# Fitting a minibinder to an immunity protein

A loop tryptophan, with its broad indole ring, is the most distinctive residue of this site on the Immunity protein 30 domain-containing protein. The site also offers several tyrosines and many acidic side chains.

Target sequence: MFTDTLSSFLEKLASEEDLDEWYLSTFIDENIYSLSPTEAFEFSSHVIKLIKEKAPPDYTYELLSILLALQRQSNTTQIPETLKNSLNLFDDLIKKNPEKYVLNLAHELAQNYRIKL

Starting binder, 92 residues: SEKLDRAIEKAEKAKGIDLDELLEHAREILRALVPVFRKTDPKIKKNQIERKRSLNMIFNILFRVAKQNKIGTSEKEFLKKYRAIYEELAAQ

Modelled complex:
Amino acid sequence: MFTDTLSSFLEKLASEEDLDEWYLSTFIDENIYSLSPTEAFEFSSHVIKLIKEKAPPDYTYELLSILLALQRQSNTTQIPETLKNSLNLFDDLIKKNPEKYVLNLAHELAQNYRIKL
Amino acid sequence: SEKLDRAIEKAEKAKGIDLDELLEHAREILRALVPVFRKTDPKIKKNQIERKRSLNMIFNILFRVAKQNKIGTSEKEFLKKYRAIYEELAAQ
Repeated sequence: MFTDTLSSFLEKLASEEDLDEWYLSTFIDENIYSLSPTEAFEFSSHVIKLIKEKAPPDYTYELLSILLALQRQSNTTQIPETLKNSLNLFDDLIKKNPEKYVLNLAHELAQNYRIKL
Repeated sequence: SEKLDRAIEKAEKAKGIDLDELLEHAREILRALVPVFRKTDPKIKKNQIERKRSLNMIFNILFRVAKQNKIGTSEKEFLKKYRAIYEELAAQ
């Protein structure tokens, strides 16, 4: 359900459709704020996997934003299993991506997970 | 813009503030943001995406400030107020 909804959202981003001003916050409000902390933690693993696979690479910002919302909703600093296997993920993103939007999210996520950069 | 950057920095340095004070910081930032948006062609896809990403980035910064100041608002409630402020300012 969440994974199908996320896939549809990413497809919409890739389309020529002009998205609502609140495209990302609307997705988060409709699909993340209603999750239990346990569900949010479990779905974080899926989103991390997508970020690691760089699929799709054009939407790393959106995936990081969704991960941050999931991490906040999970009410934990516990590191999901898919991230434990790739603790260098945020440091790699910071080094490889010059965009301020991505840098800010990667720094905040590393802080929230207690990962040293 | 320099005005926008100064407003964001001021919010990030804020300590001991309550929700009303945080929302005034949000208003100051968004008041500086709207003219920046108006300078770009809204029909260009890149500008549409960058506007949306800027709004989301600023929200995340402000909500982090809320948590740092132990303001007892949920992310959902704070987002609702943040959106309302932007929509008011953008309509002017």

The binder meets the target through its third and fourth helices. All structures and binding outcomes here are computer predictions, not measurements. Each step mutates the running best, initially the starting design, and is compared with it.

## Step 1: Q68E

Binder Gln68, in helix 3, has no stable contact with the target. Claim: the Q68E variant is predicted to bind better than the running best. Agree or disagree?

Result: Disagree; predicted binding is about equal. Glu68 also stays clear of the target, so its charge probably has little to act on. The starting design stands.

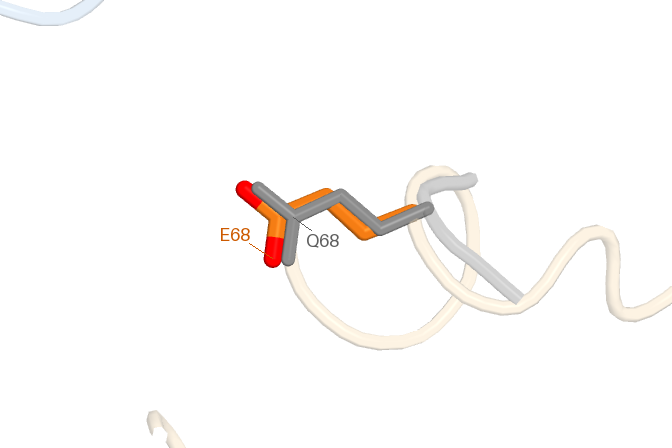
Q68E, with the old side chain gray and the new one orange; target residues, blue in the close-ups, are too distant to appear here. Throughout, dashed lines are the polar contacts of just the one model drawn; a bond that most other predictions lack is treated as absent in the text.

## Step 2: D18T

The binder's Asp18 lies in a loop and makes no lasting target contact. What happens to binding when the binder carries D18T?

Result: Binding is predicted to improve, and D18T is carried forward. Thr18 has no steady partner on the target either, so the contacts do not explain the gain.

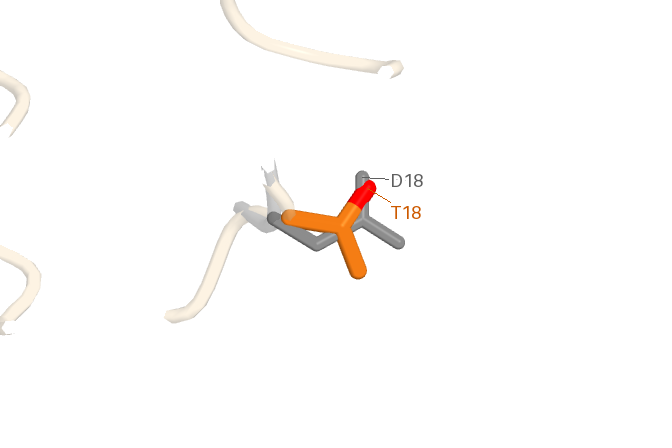
D18T, with no target residue near enough to draw.

## Step 3: M57F

Binder Met57, in helix 3, rests against target Tyr101. Does M57F make the binder stick better?

Result: No, predicted binding stays roughly where it was, and the mutation is set aside. Phe57 touches target Lys100, Tyr101 and Asn104, and its backbone hydrogen-bonds to target Tyr61. The ring seems to fit, but broader contact does not guarantee a gain.

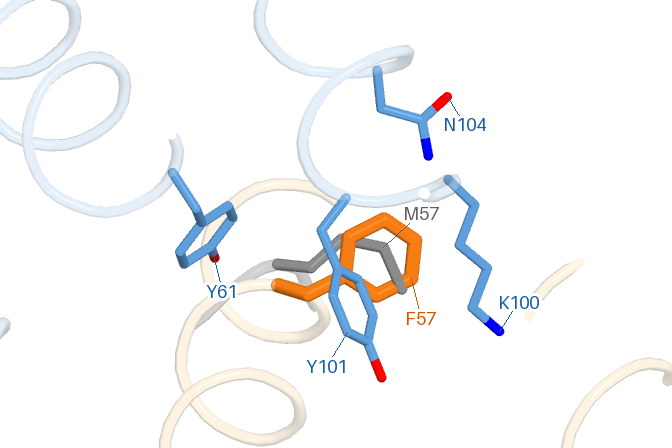
M57F beside target Tyr61, Lys100, Tyr101 and Asn104.

## Step 4: E50M

Binder Glu50, in helix 3, only grazes target Tyr101. Suppose someone swaps in E50M. Is that an upgrade for binding?

Result: No, the prediction is more of a wash, and Glu50 stays. Met50 lies against Tyr101, while binder Lys52 loses its salt bridge to target Asp18. The two changes may offset each other.

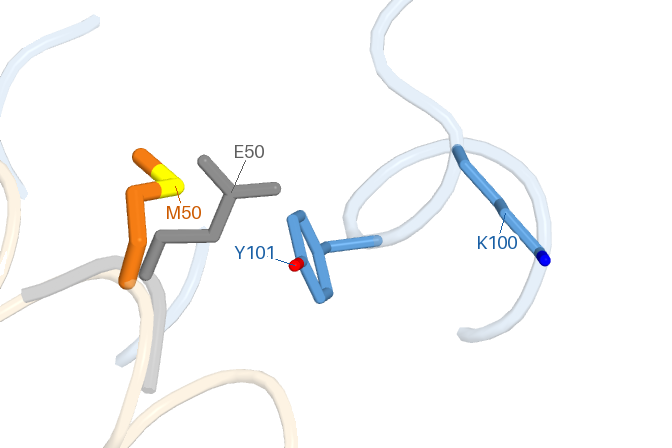
E50M beside target Lys100 and Tyr101.

## Step 5: E75N

Binder Glu75, in helix 4, touches and hydrogen-bonds to target Tyr33 and forms a salt bridge with target Arg72. Does the E75N variant bind better or worse than the running best?

Result: Worse; predicted binding drops, so Glu75 is retained. Asn75 keeps both Tyr33 interactions, but a neutral amide cannot form the salt bridge, and binder Phe63 also loses touch with Arg72. A looser hold on that arginine is the likely cost.

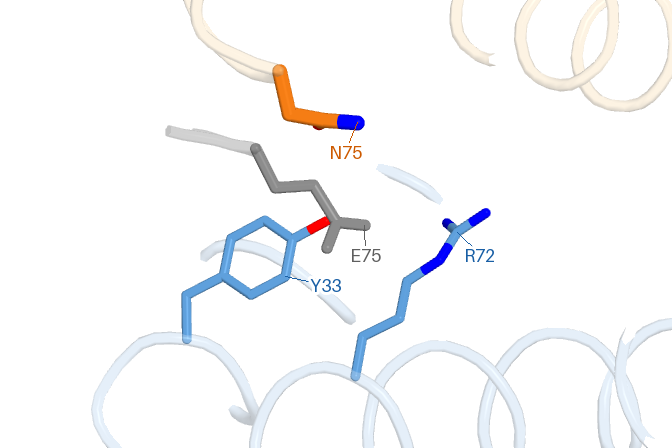
E75N with target Tyr33 and Arg72.

## Step 6: N56D, N60S and R83E

In binder helix 3, Asn56 touches target Leu24 and Tyr61 and hydrogen-bonds to Tyr61 and Ser65, while Asn60 touches target Leu68 and hydrogen-bonds to Arg72. Binder Arg83, in helix 4, lies against target Trp22. Claim: N56D, N60S and R83E together improve predicted binding. Agree or disagree?

Result: Disagree; the variant is predicted to bind far worse and is dropped. It cannot be placed reliably on the target, so no new contacts can be described. Added negative charge near an acidic site may contribute, but no single mutation can be blamed.

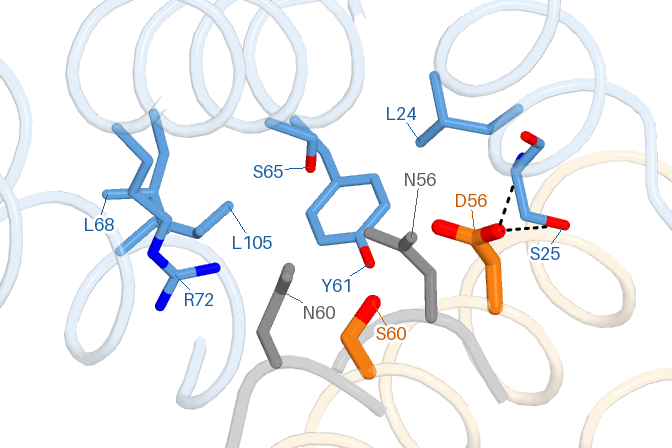
N56D and N60S among target Leu24, Tyr61, Ser65, Leu68 and Arg72.

## Step 7: R51H, M57F and E87D

In binder helix 3, Arg51 has no regular target partner and Met57 touches target Tyr101. Binder Glu87, in helix 4, hydrogen-bonds to target Trp22. What happens to binding with R51H, M57F and E87D?

Result: Predicted binding improves, and all three join the running best. His51 stays off the target, and Asp87 keeps the Trp22 bond. Phe57 meets target Tyr101 and Asn104, its backbone bonding to Tyr61. Binder Lys52 loses its salt bridge to target Asp18. Since M57F alone changes little, the gain probably needs at least one of its companions, though the contacts do not show why.

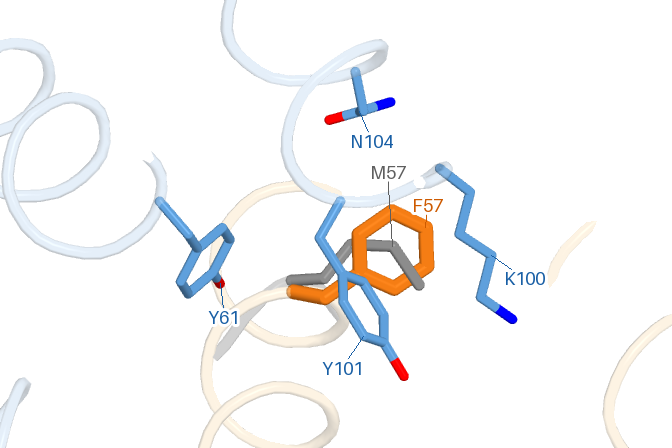
M57F with target Tyr61, Lys100, Tyr101 and Asn104.

## Step 8: Q48R

Binder Gln48, in helix 3, just brushes target Asp18. In your view, does Q48R make the binder stick better?

Result: No, computed binding hardly moves, and Gln48 stays. Arg48 does form a salt bridge with target Asp18. The cost of drawing both charges away from water may cancel the attraction.

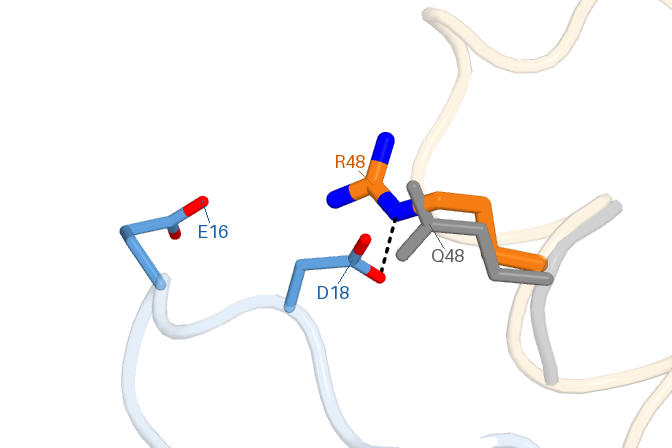
Q48R near target Glu16 and Asp18.

## Step 9: R64I

Binder Arg64, in helix 3, lies along target Glu108 and forms a salt bridge with it. Suppose R64I is swapped in. Is that an upgrade?

Result: No, it is a large predicted downgrade, and Arg64 is kept. Ile64 still touches Glu108 but cannot pair with its charge, and binder Lys67 now sits near the likewise positive target Arg72. This suggests that position 64 contributes mainly through charge.

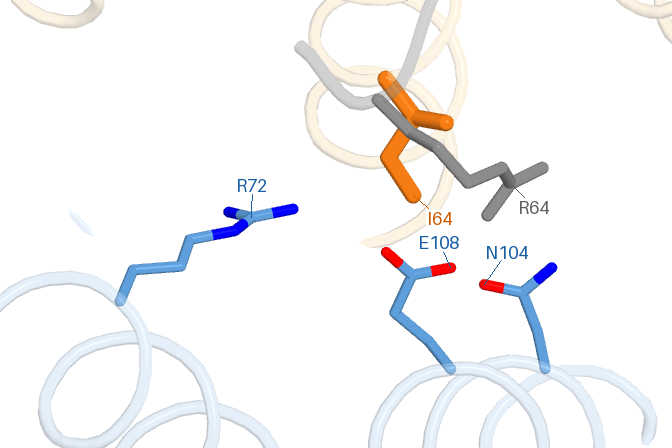
R64I with target Arg72, Asn104 and Glu108.

## Step 10: L79Y, R83F and D87F

Along binder helix 4, Leu79 touches target Ser25 and Tyr33, Arg83 touches target Trp22 and hydrogen-bonds to Thr26, and Asp87 hydrogen-bonds to Trp22. Does a variant with L79Y, R83F and D87F bind better or worse than the running best?

Result: Far worse; predicted binding drops sharply, and none is kept. Both phenylalanines reach Trp22, and Phe87 also meets target Glu21, but the hydrogen bonds to Trp22 and Thr26 disappear. Tyr79 retains only Ser25. Bulky rings may be poor substitutes for those interactions, although their separate effects are unknown.

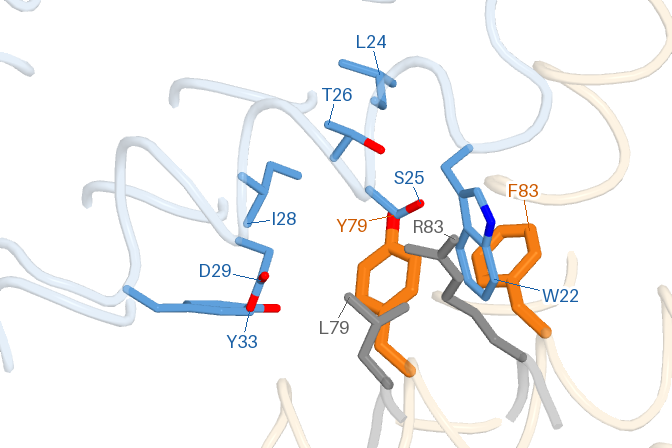
L79Y and R83F near target Trp22, Ser25, Thr26 and Tyr33.

## Step 11: F57K, N60Q and E75Y

Binder Phe57 contacts target Tyr61, Tyr101 and Asn104; binder Asn60 contacts target Leu68 and Arg72; and binder Glu75 holds target Tyr33 and Arg72. Claim: F57K, N60Q and E75Y together improve predicted binding. Agree or disagree?

Result: Disagree; modelled binding is worse, and the running best stands. The binder shifts on the target. Lys57 pairs with target Glu99 but leaves Asn104, Gln60 bonds to target Ser65, and Tyr75 spreads over target Ser25, Ile28, Asp29 and Tyr33. Positions 60 and 75 both release Arg72, a plausible cause that echoes step 5 but is not isolated here.

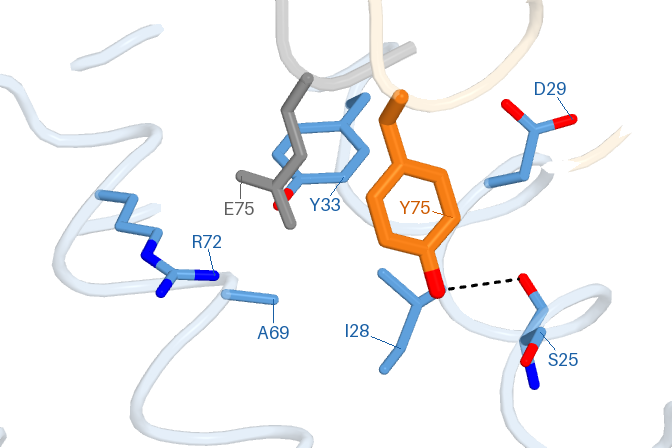
E75Y among target Ser25, Ile28, Asp29, Tyr33 and Arg72.

## Step 12: R53A, F59M and Y86I

In binder helix 3, Arg53 lies against target Tyr61 and Tyr101 and forms salt bridges with Glu62 and Glu99, while Phe59 skims target Tyr33. Binder Tyr86, in helix 4, touches target Trp22 and hydrogen-bonds to Glu21. What happens to binding with R53A, F59M and Y86I?

Result: Predicted binding deteriorates greatly, and the variant is discarded. No dependable bound arrangement emerges. Alanine lacks arginine's reach and charge, and isoleucine lacks tyrosine's hydroxyl, so either loss could matter, as could F59M.

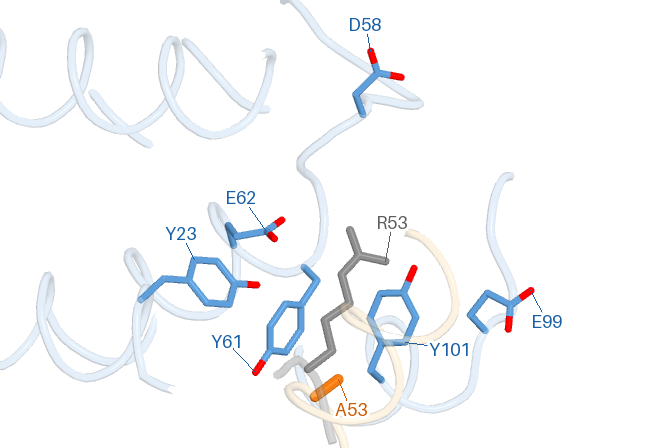
R53A near target Asp58, Tyr61, Glu62, Glu99 and Tyr101.

## Step 13: K52R

Binder Lys52, in helix 3, hydrogen-bonds to the backbone of target Leu19 and touches Leu19, Asp20, Glu21 and Tyr23. Does K52R make the binder stick better?

Result: Yes, predicted binding improves greatly, and K52R is carried forward. Arg52 changes partners, resting on target Leu24 and forming a salt bridge with Glu62. Binder Gln48 takes over the Leu19 backbone bond, and binder Arg53 gains one to the backbone of target Asp58. Since the charge is unchanged, the gain probably comes from this rearranged fit.

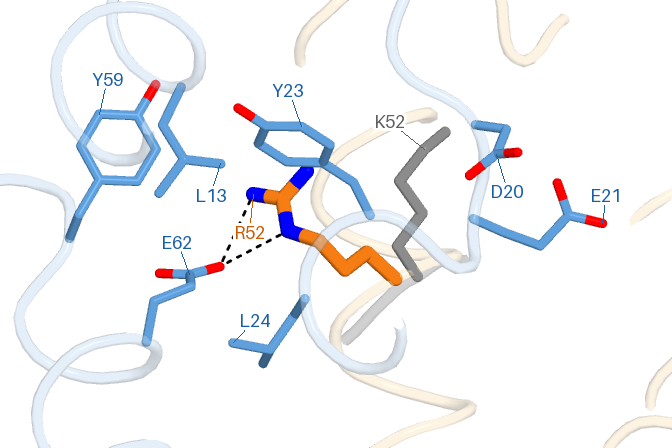
K52R among target Asp20, Glu21, Tyr23, Leu24 and Glu62.

## Step 14: R52D

Binder Arg52 now touches target Leu24 and pairs with Glu62. Suppose R52D reverses its charge. Is that an upgrade?

Result: No, more of a wash in the prediction, so Arg52 stays. Asp52 sits near the like-charged Glu62, yet touches target Glu21, Tyr23 and Leu24 and hydrogen-bonds to the backbone of the last two. The salt bridge therefore looks replaceable. Those backbone bonds may compensate, or the key may be Leu24, which arginine and aspartate both touch and lysine does not.

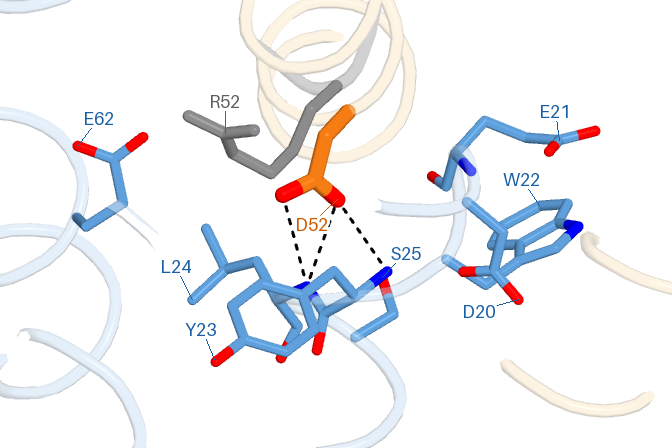
R52D among target Glu21, Tyr23, Leu24 and Glu62.

## Step 15: G16N, N60Q and F63Y

Binder Gly16 sits in a loop with no steady target partner. In binder helix 3, Asn60 touches target Leu68 and bonds to target Arg72, against which binder Phe63 rests. Does a variant with G16N, N60Q and F63Y bind better or worse?

Result: Neither; predicted binding is about the same, and none is adopted. Asn16 stays clear, Gln60 keeps the Arg72 bond while trading Leu68 for target Leu105, and Tyr63 still covers Arg72. These conservative changes seem to preserve the hold on that arginine.

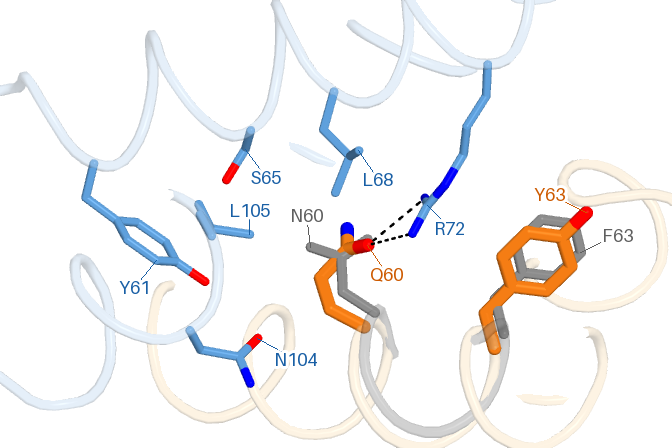
N60Q and F63Y near target Leu68, Arg72 and Leu105.

## Step 16: F63W

Binder Phe63 presents its ring to target Arg72. Claim: the F63W variant is predicted to bind better than the running best. Agree or disagree?

Result: Disagree; computed binding is about equal, and Phe63 remains. Trp63 also rests on Arg72, while binder Asn60 loses touch with target Leu68. Aromatic faces generally suit arginine, and a larger one apparently adds little here.

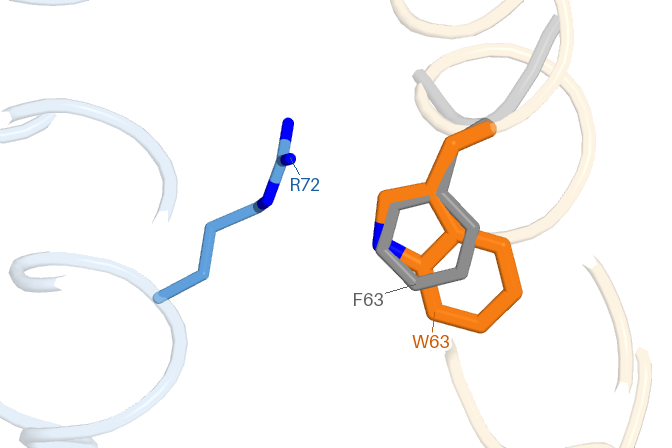
F63W beside target Arg72.

## Step 17: R53E, N56T and R83S

Binder Arg53 engages target Asp58, Tyr61, Glu62 and Tyr101. Binder Asn56 contacts target Leu24, Tyr61 and Ser65, and binder Arg83 contacts target Trp22 and Thr26. What happens to binding with R53E, N56T and R83S?

Result: Binding is expected to deteriorate severely, so the running best is unchanged. Glu53 still touches both tyrosines but loses the Asp58 bond and faces Glu62 with a like charge. Thr56 and Ser83 still touch Tyr61 and Trp22, respectively, but the hydrogen bonds at both positions vanish. Repulsion and lost bonds probably contribute, in unknown shares.

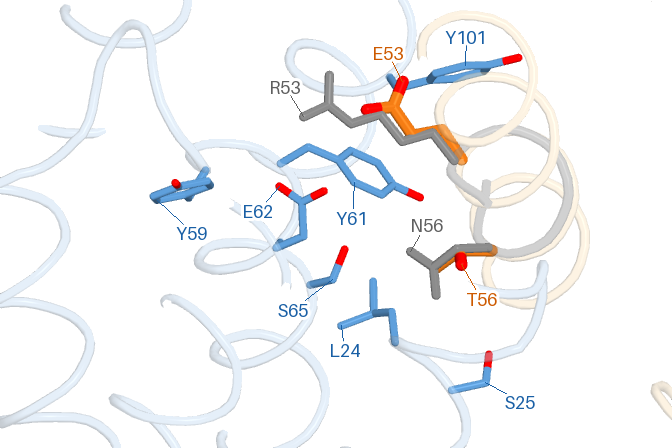
R53E and N56T among target Leu24, Tyr61, Glu62, Ser65 and Tyr101.

## Step 18: R53L, S54I and R83Y

Binder Arg53 pairs with target Glu62, its helix neighbour Ser54 hydrogen-bonds to target Tyr101, and binder Arg83 bonds to target Thr26 beside Trp22. Suppose R53L, S54I and R83Y go in together. Is that an upgrade?

Result: No, it is a steep predicted downgrade, and none is retained. The binder's position becomes too uncertain to read contacts from. More hydrophobic side chains may leave polar target groups unsatisfied, but the mutations cannot be judged separately.

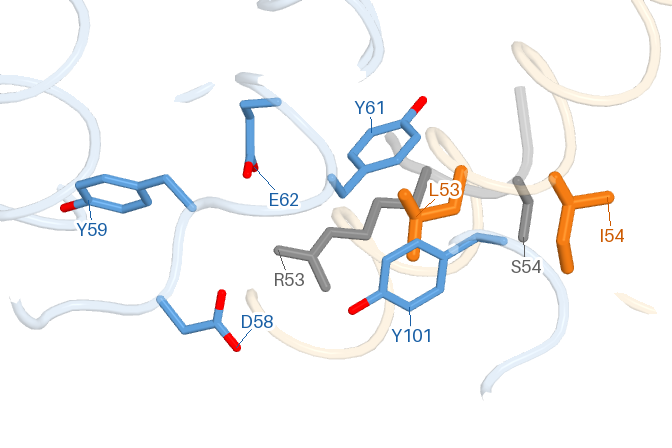
R53L and S54I near target Asp58, Tyr61, Glu62 and Tyr101.

## Step 19: N56D

Binder Asn56 nestles against target Leu24 and Tyr61, hydrogen-bonding to Tyr61 and Ser65. Does N56D alone make the binder stick better?

Result: No, predicted binding stays roughly level, and Asn56 is kept. Asp56 makes the same contacts, probably because it is similar in shape and can accept bonds from both hydroxyls. This points to N60S, R83E or the combination in step 6, although the surrounding binder has since changed.

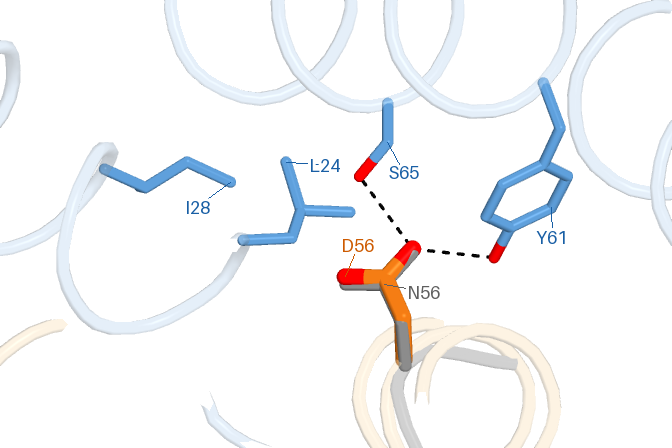
N56D with target Leu24, Ile28, Tyr61 and Ser65.

## What this target wants from a binder

The overall best design comes from step 13. It carries D18T, R51H, K52R, M57F and E87D, has a confidently modelled interface, and is predicted to bind far better than the start.

Final sequence: SEKLDRAIEKAEKAKGITLDELLEHAREILRALVPVFRKTDPKIKKNQIEHRRSLNFIFNILFRVAKQNKIGTSEKEFLKKYRAIYDELAAQ

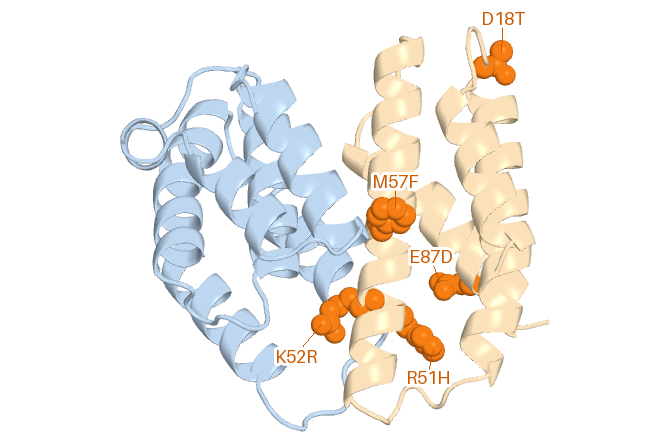
The final complex, with the target pale blue, the binder pale orange and the side chains that differ from the start as orange spheres.

On binder helix 3, the predictions favor a residue at 52 that reaches target Leu24 and makes polar contacts, with arginine and aspartate about equal. They favor Arg64 opposite target Glu108, and probably Arg53 against target Tyr61, Glu62 and Tyr101, although position 53 is only ever changed alongside others. Position 56 suits asparagine or aspartate bonded to target Tyr61 and Ser65, and position 57 accepts methionine or phenylalanine against target Tyr101.

Around target Arg72, the favored binder has an acid at 75, a hydrogen-bonding amide at 60 and an aromatic ring at 63. Around target Trp22, it keeps Tyr82, Arg83, Tyr86 and an acid at 87 on helix 4, though none of these is tested alone.

The predictions argue against removing the salt bridges at 64 or 75, crowding helix 4 with more rings, or stripping several polar contacts at once. An extra salt bridge or a larger ring does not by itself promise better predicted binding.